The target was dUTP diphosphatase from unclassified Crassvirales.

Target sequence: MDTSVKQTTLDVKFKKLYDDAILPYYATEDAVGLDCTAYSIRWDAQYNCWVYGLGFAVELPKGYGGFLYPRSSIYENNLSVCNAVGVIDPDYRGEVSVRFYEARFAKKYKINERCCQLVIMPYPKINVIETNNLSETKRGANGYGSTGK

Starting minibinder sequence: MIERTDEQLDQMPNIGKIAYLLKRFAVEHGDEGAAEAAAAFAEKLELLNTNPEAYDALRDEIVEELREVFEEFVEEHEEHEELIEEIRELLAEL

Folding the sequences together gives this model.
Amino acid sequence: MDTSVKQTTLDVKFKKLYDDAILPYYATEDAVGLDCTAYSIRWDAQYNCWVYGLGFAVELPKGYGGFLYPRSSIYENNLSVCNAVGVIDPDYRGEVSVRFYEARFAKKYKINERCCQLVIMPYPKINVIETNNLSETKRGANGYGSTGK
Amino acid sequence: MIERTDEQLDQMPNIGKIAYLLKRFAVEHGDEGAAEAAAAFAEKLELLNTNPEAYDALRDEIVEELREVFEEFVEEHEEHEELIEEIRELLAEL
Repeated sequence: MDTSVKQTTLDVKFKKLYDDAILPYYATEDAVGLDCTAYSIRWDAQYNCWVYGLGFAVELPKGYGGFLYPRSSIYENNLSVCNAVGVIDPDYRGEVSVRFYEARFAKKYKINERCCQLVIMPYPKINVIETNNLSETKRGANGYGSTGK
Repeated sequence: MIERTDEQLDQMPNIGKIAYLLKRFAVEHGDEGAAEAAAAFAEKLELLNTNPEAYDALRDEIVEELREVFEEFVEEHEEHEELIEEIRELLAEL
């Protein structure tokens, strides 16, 4: 019995910037993110980080953002995504890339290796409203494993 | 696309970090010699980034050139022992 929420399909345009680039894809049927494949690698001496070009550009629909996440296995590489999550605004048309800081003994991703994942999701426009008061909750100002009662 | 060997991937951050350290020193002290040294390291990183086969063909000559550039920096800045040792450790990995 399927008790999950019904999913809809969103068409998103991807442009290969090079004939031999690999477009993002779902590695498994229930994957949340589209796996992205390294097309180019360089070291950026200005910021002391790896730059991995992914060889494609994307046209996000209005109201949708793109988010580059590490692969779940990144801890085996001793790499960290420089900005924790890469945010791609919907009007960006350049090459999508991901940047990594390396820890000691880093195992770098290689060309044609999947190095990150892309999640595309809708986002609301936020009107920020300042207030002196917030509603009361059981959690209140308690975080990080506050009382479960 | 340009393939990289493990050795090339290991060398890229070492050269880049030296260029970074020398550039920062040059800016902080207004030192043109350090800026020229930083540029020399940055030039070899750019070659490795864009044409690793050419870099490898000249590796021994490049590494010797970079060591000479660093030793000129050392001769002019002997009092900066911590920076010198940090760069020396990175150079030993080339």

All structures and binding effects described here were predicted by computation, and none was measured.

## Variant 1: Met1Pro

Met1Pro altered the binder's first residue, which lay against target Tyr39, Ile111 and Asn112 and made a backbone hydrogen bond to Tyr39. The variant ranked far lower, so the starting design remained the current lead. No reliable binding arrangement emerged, leaving the cause unclear.

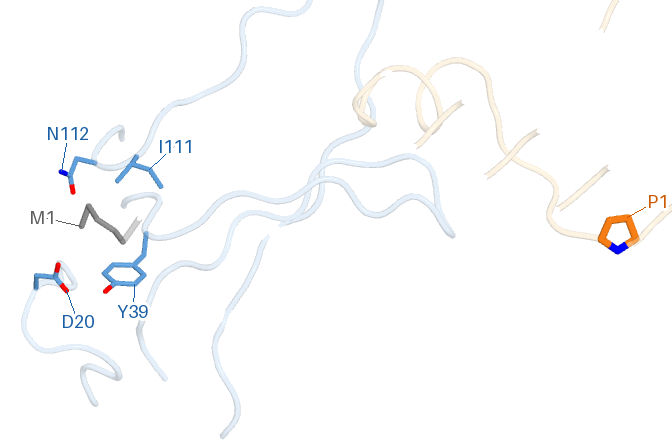
Met1Pro is overlaid on the earlier pose, with the old side chain gray, the new one orange, and target Asp20, Tyr39, Ile111 and Asn112 blue. Each close-up shows one of several predicted models, with close polar atoms joined by dashes; the text follows the consensus of the predictions, so the two can differ.

## Variant 2: Met12Gln

In the binder's first helix, Met12Gln replaced a side chain resting on target Arg42 and Trp50. Predicted binding was greatly reduced. The binder could not be placed with confidence, perhaps because a polar amide is costly to bury against tryptophan.

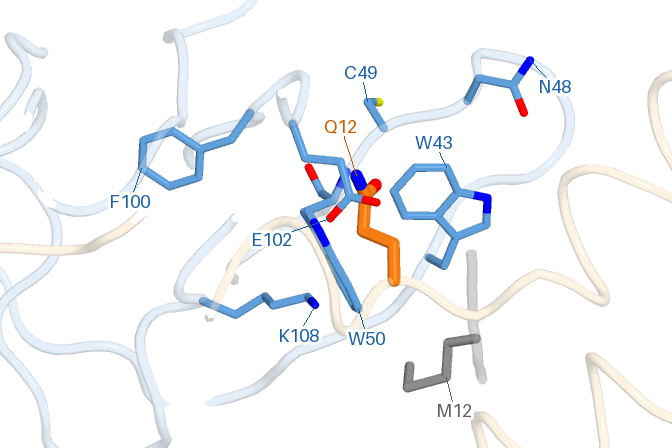
Met12Gln is superimposed on the earlier pose near target Trp43, Trp50 and Glu102.

## Variant 3: Asp6Glu

Asp6Glu lengthened a first-helix residue that formed a salt bridge with target Lys110. This variant scored far below the current lead. Its placement was uncertain despite the conserved charge, suggesting that aspartate's shorter reach mattered, or its ability to stabilize the start of a helix.

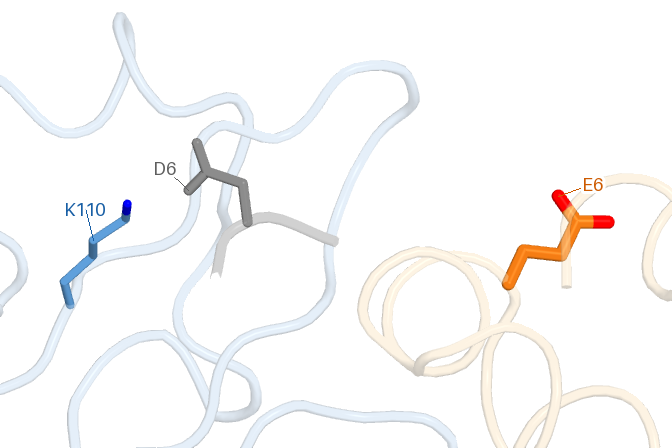
Asp6Glu is laid over the earlier pose beside target Lys110.

## Variant 4: Tyr20Phe

Tyr20Phe removed the hydroxyl from a first-helix ring that touched target Asn48. Predicted binding was improved, and the variant became the current lead. Phenylalanine kept the Asn48 contact. The hydroxyl had shown no hydrogen bond to the target, so removing it may have avoided partly burying an unpaired polar group.

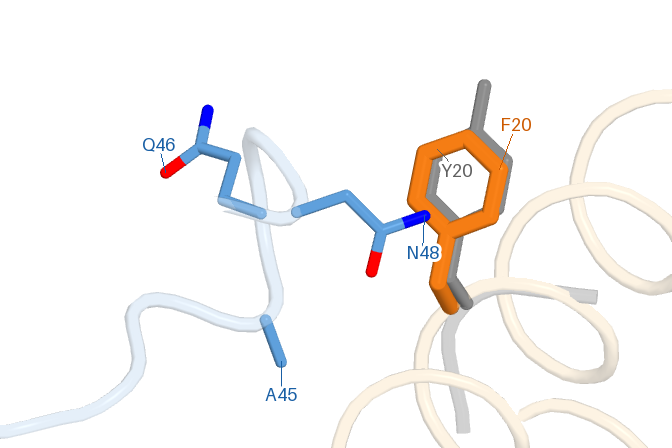
Tyr20Phe is shown with target Ala45, Gln46 and Asn48.

## Variant 5: Met12Leu

Met12Leu put a branched hydrophobic residue where methionine met target Arg42 and Trp50. It ranked far lower than the current lead and gave no dependable model of the complex. Since glutamine had also fared badly, the site probably needed methionine's combination of nonpolar character and flexible, unbranched shape.

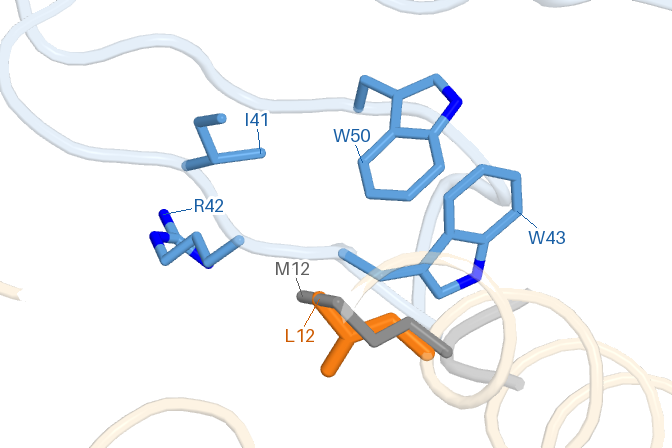
Met12Leu appears among target Ile41, Arg42, Trp43 and Trp50.

## Variant 6: Asp6Met

Asp6Met removed the binder charge that paired with target Lys110. Predicted binding was sharply reduced, and the binding geometry was unresolved. Losing the salt bridge may have contributed, but the earlier glutamate result pointed to a need for aspartate's particular shape.

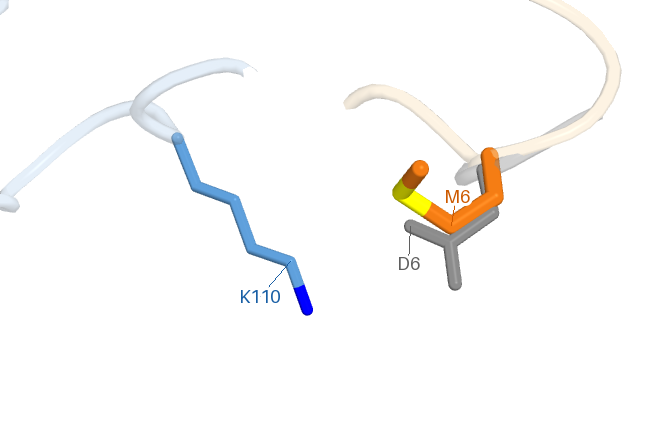
Asp6Met is drawn next to target Lys110.

## Variant 7: Leu45Gln

In the binder's second helix, Leu45Gln changed a residue that leaned on target Trp43. The variant scored far below the current lead. It had no trustworthy placement, plausibly because glutamine made a poorer cover for the indole ring than nonpolar leucine.

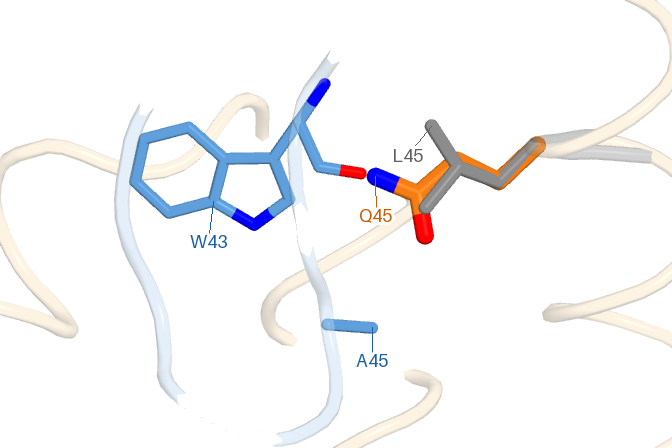
Leu45Gln is overlaid on the earlier pose near target Trp43 and Ala45.

## Variant 8: Gly16Thr

Gly16Thr added a side chain where the first helix only grazed target Trp43, Ala45 and Asn48. It ranked far lower, and the complex could not be modelled reliably. Glycine probably let the helix approach closely, so its faint contact need not have meant there was room to fill.

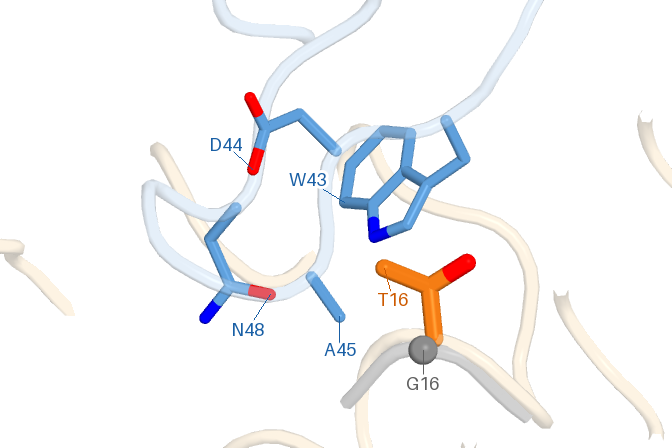
Gly16Thr is superimposed on the earlier pose with target Trp43, Asp44, Ala45 and Asn48.

## Variant 9: Asn49Trp

Asn49Trp enlarged a second-helix residue that contacted target Arg42 and hydrogen-bonded to the backbone of target Trp43. Predicted binding was greatly reduced. No convincing arrangement was found, and the rigid indole may have been too bulky so near the target backbone.

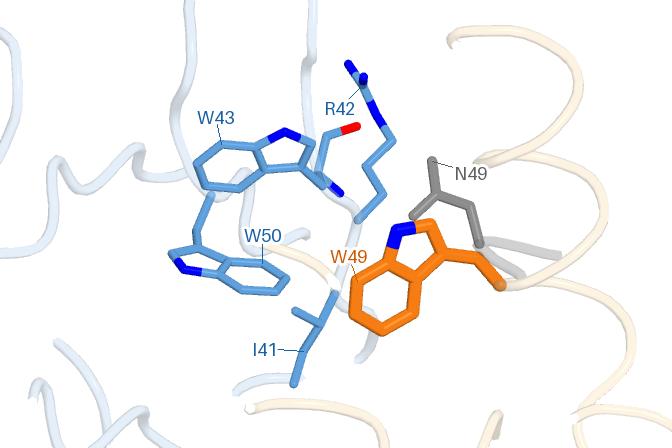
Asn49Trp is shown with target Ile41, Arg42, Trp43 and Trp50.

## Variant 10: Ala19Tyr

Ala19Tyr introduced a ring at a first-helix position that lightly brushed target Ala45. The variant scored below the current lead, which still carried only Tyr20Phe. Its position on the target was uncertain, so crowding by the larger side chain was only a possible explanation.

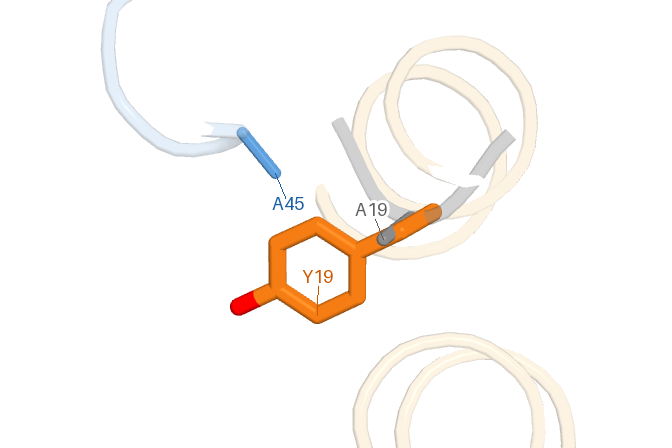
Ala19Tyr appears beside target Ala45.

## Variant 11: Met1Pro

Met1Pro was now made with binder Phe20 present, again replacing a methionine that touched target Tyr39, Ile111 and Asn112 and had a backbone hydrogen bond to Tyr39. The variant ranked higher and became the current lead.

Proline stayed against Tyr39 and Ile111 but lost the hydrogen bond and the Asn112 contact, while binder Arg4 gained packing against target Ile41. A stiffer terminus may have helped, yet the contacts did not explain why the same edit had ranked far lower before. Either the sequence background or variability in the predictions could have been responsible.

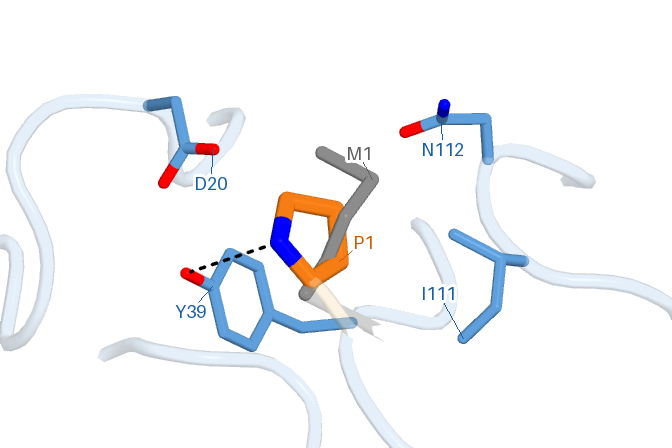
Met1Pro is drawn with target Asp20, Tyr39, Ile111 and Asn112.

## Variant 12: Pro13Ser

Pro13Ser exchanged a first-helix proline that sat against target Trp43 and Trp50. Predicted binding was improved, and the edit joined the current lead. Serine touched both tryptophans and added a hydrogen bond to target Glu102, although binder Arg4 lost its packing against target Ile41. The likely benefit was a hydroxyl that reached the carboxylate from a side chain small enough to fit.

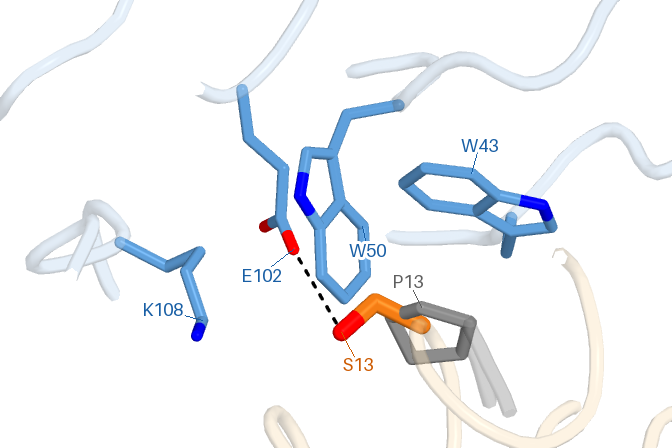
Pro13Ser is shown among target Trp43, Trp50, Glu102 and Lys108.

## Variant 13: Ser13Phe

Ser13Phe placed an aromatic ring where serine contacted target Trp43 and Trp50 and bonded to Glu102. It scored far below the current lead, without a reliable bound structure. Phenylalanine could not supply that hydrogen bond and probably overfilled a space that had accepted proline and serine.

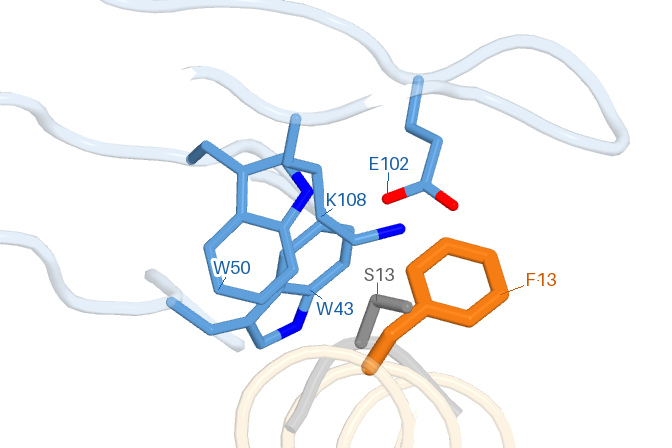
Ser13Phe appears with target Trp43, Trp50, Glu102 and Lys108.

## Variant 14: Asn49Glu

Asn49Glu added a negative charge at a binder position that, in the current lead, simply rested on target Arg42. Predicted binding was essentially unchanged, and asparagine was retained. Glutamate kept that contact and made a modelled hydrogen bond to the backbone of target Trp43. Set beside the tryptophan result, this suggested a tolerance for moderately sized polar residues.

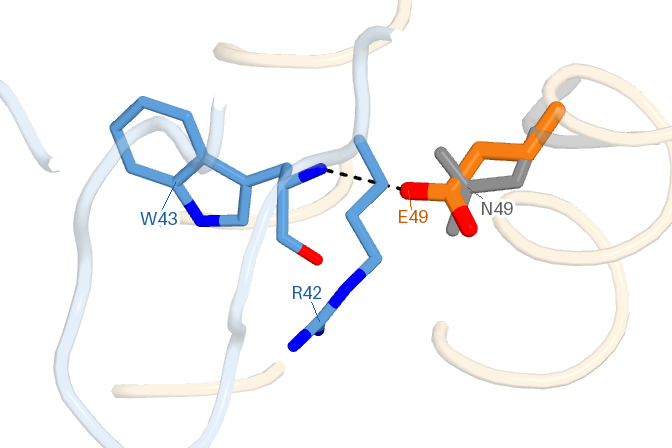
Asn49Glu is drawn beside target Arg42 and Trp43.

## Variant 15: Phe20His

Phe20His substituted a smaller, polar ring for the one now lying against target Ala45, Gln46 and Asn48. The variant ranked about level with the current lead and was not adopted. Histidine touched Asn48 and hydrogen-bonded to the backbones of Ala45 and Gln46. Those bonds may have just repaid the cost of taking a polar ring out of water.

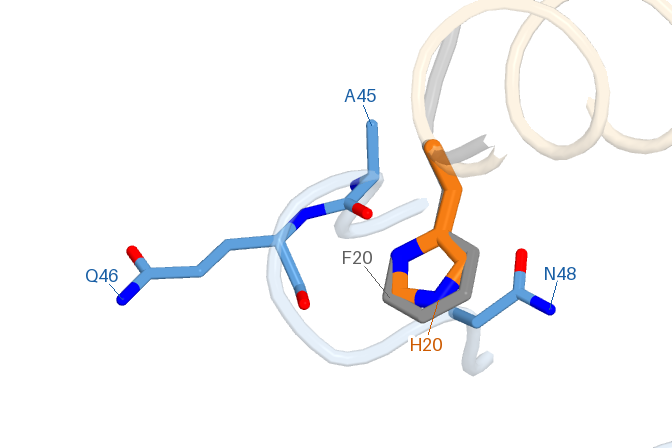
Phe20His is shown near target Ala45, Gln46 and Asn48.

## Variant 16: Leu9Ile

Leu9Ile moved the branch point of a first-helix side chain nestled among target Ile41, Trp50, Lys108 and Lys110. Predicted binding was greatly reduced. Isoleucine kept the other contacts but no longer reached Ile41. Binder Ser13 also lost its bond to target Glu102, while binder Pro1 picked up a contact with target Asp20. Branching closer to the backbone seemed to have shifted how the helix sat.

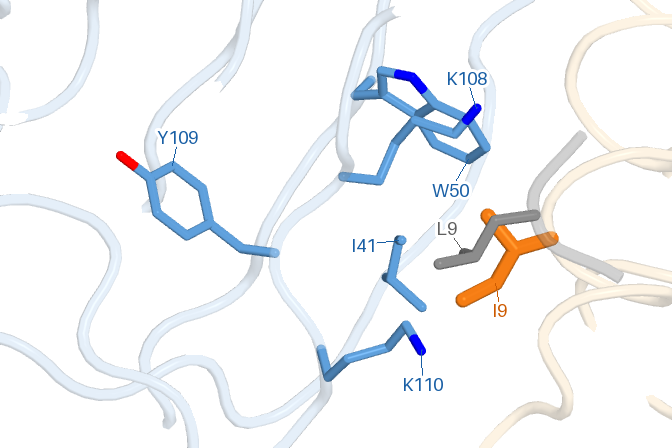
Leu9Ile appears among target Ile41, Trp50, Lys108, Tyr109 and Lys110.

## Variant 17: Lys17Asn

Lys17Asn shortened and neutralized a first-helix residue that lay along target Trp43 and Glu102, forming a salt bridge with the latter. The variant ranked lower. Asparagine instead hydrogen-bonded to target Asn48, while binder Met12 lost touch with target Arg42 and binder Pro1 met target Asp20. The new bond apparently could not replace lysine's charge and long packing surface.

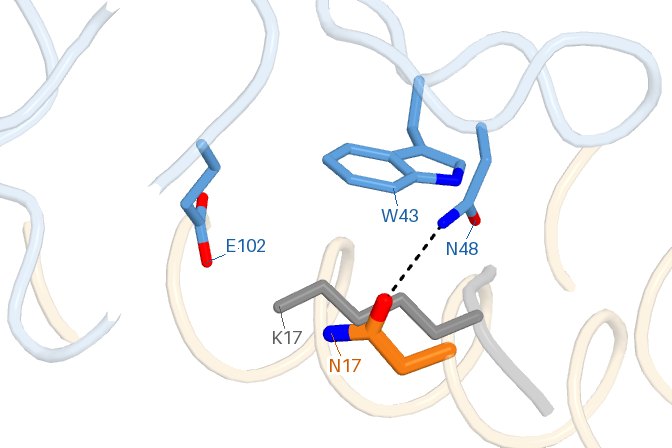
Lys17Asn is drawn with target Trp43, Asn48 and Glu102.

## Variant 18: Ala35Glu

Ala35Glu changed a second-helix residue that had no consistent contact with the target. It scored about the same as the current lead and was not carried forward. Glutamate likewise found no lasting partner, probably because it lay away from the interface.

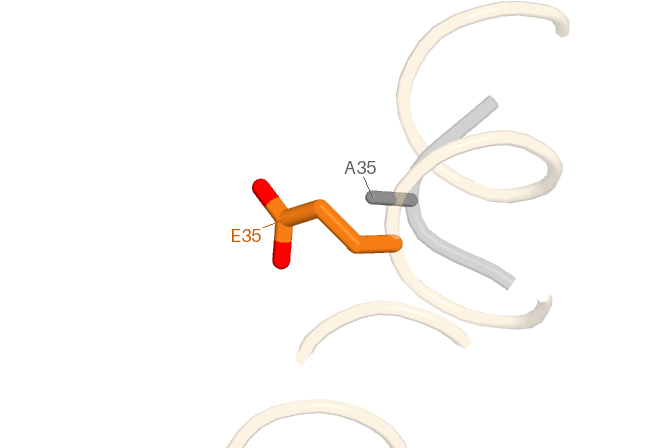
Ala35Glu is shown with no target residue close enough to draw.

## The final design

The best design carried Met1Pro+Pro13Ser+Tyr20Phe and ranked far higher than the start, with a confidently predicted interface.

Final sequence: PIERTDEQLDQMSNIGKIAFLLKRFAVEHGDEGAAEAAAAFAEKLELLNTNPEAYDALRDEIVEELREVFEEFVEEHEEHEELIEEIRELLAEL

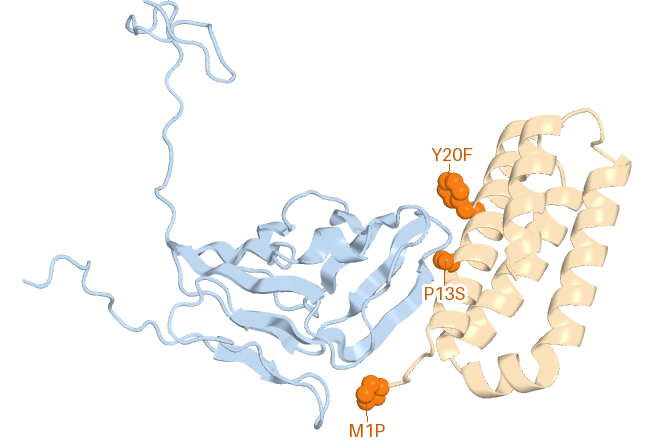
The whole final complex is shown with the target pale blue, the binder pale orange, and the side chains of Met1Pro+Pro13Ser+Tyr20Phe as orange spheres.

## What the predictions favored

The predictions favored closely fitted nonpolar side chains over the target's strands: binder Leu9 against Ile41 and Trp50, Met12 against Arg42 and Trp50, and Leu45 against Trp43. Around this core, they favored complementary charges, pairing binder Asp6 with target Lys110 and binder Lys17 with target Glu102. Binder Asp10 also paired with target Lys108, though it was never edited.

Small residues suited the binder near the target's tryptophans, with glycine at 16 and, at 13, a serine able to bond to target Glu102. Phenylalanine or histidine suited position 20, facing target Ala45, Gln46 and Asn48, and asparagine or glutamate suited position 49. Proline at position 1 covered target Tyr39 and Ile111, but was favored only once Phe20 was present.

The predictions argued against added bulk at binder positions 13, 16 and 19, tryptophan at 49, glutamine at 12 or 45, and removing the charge at 6 or 17. Even the conservative edits Asp6Glu, Leu9Ile and Met12Leu greatly reduced predicted binding, suggesting that this target demanded a matching side-chain shape as well as matching chemistry.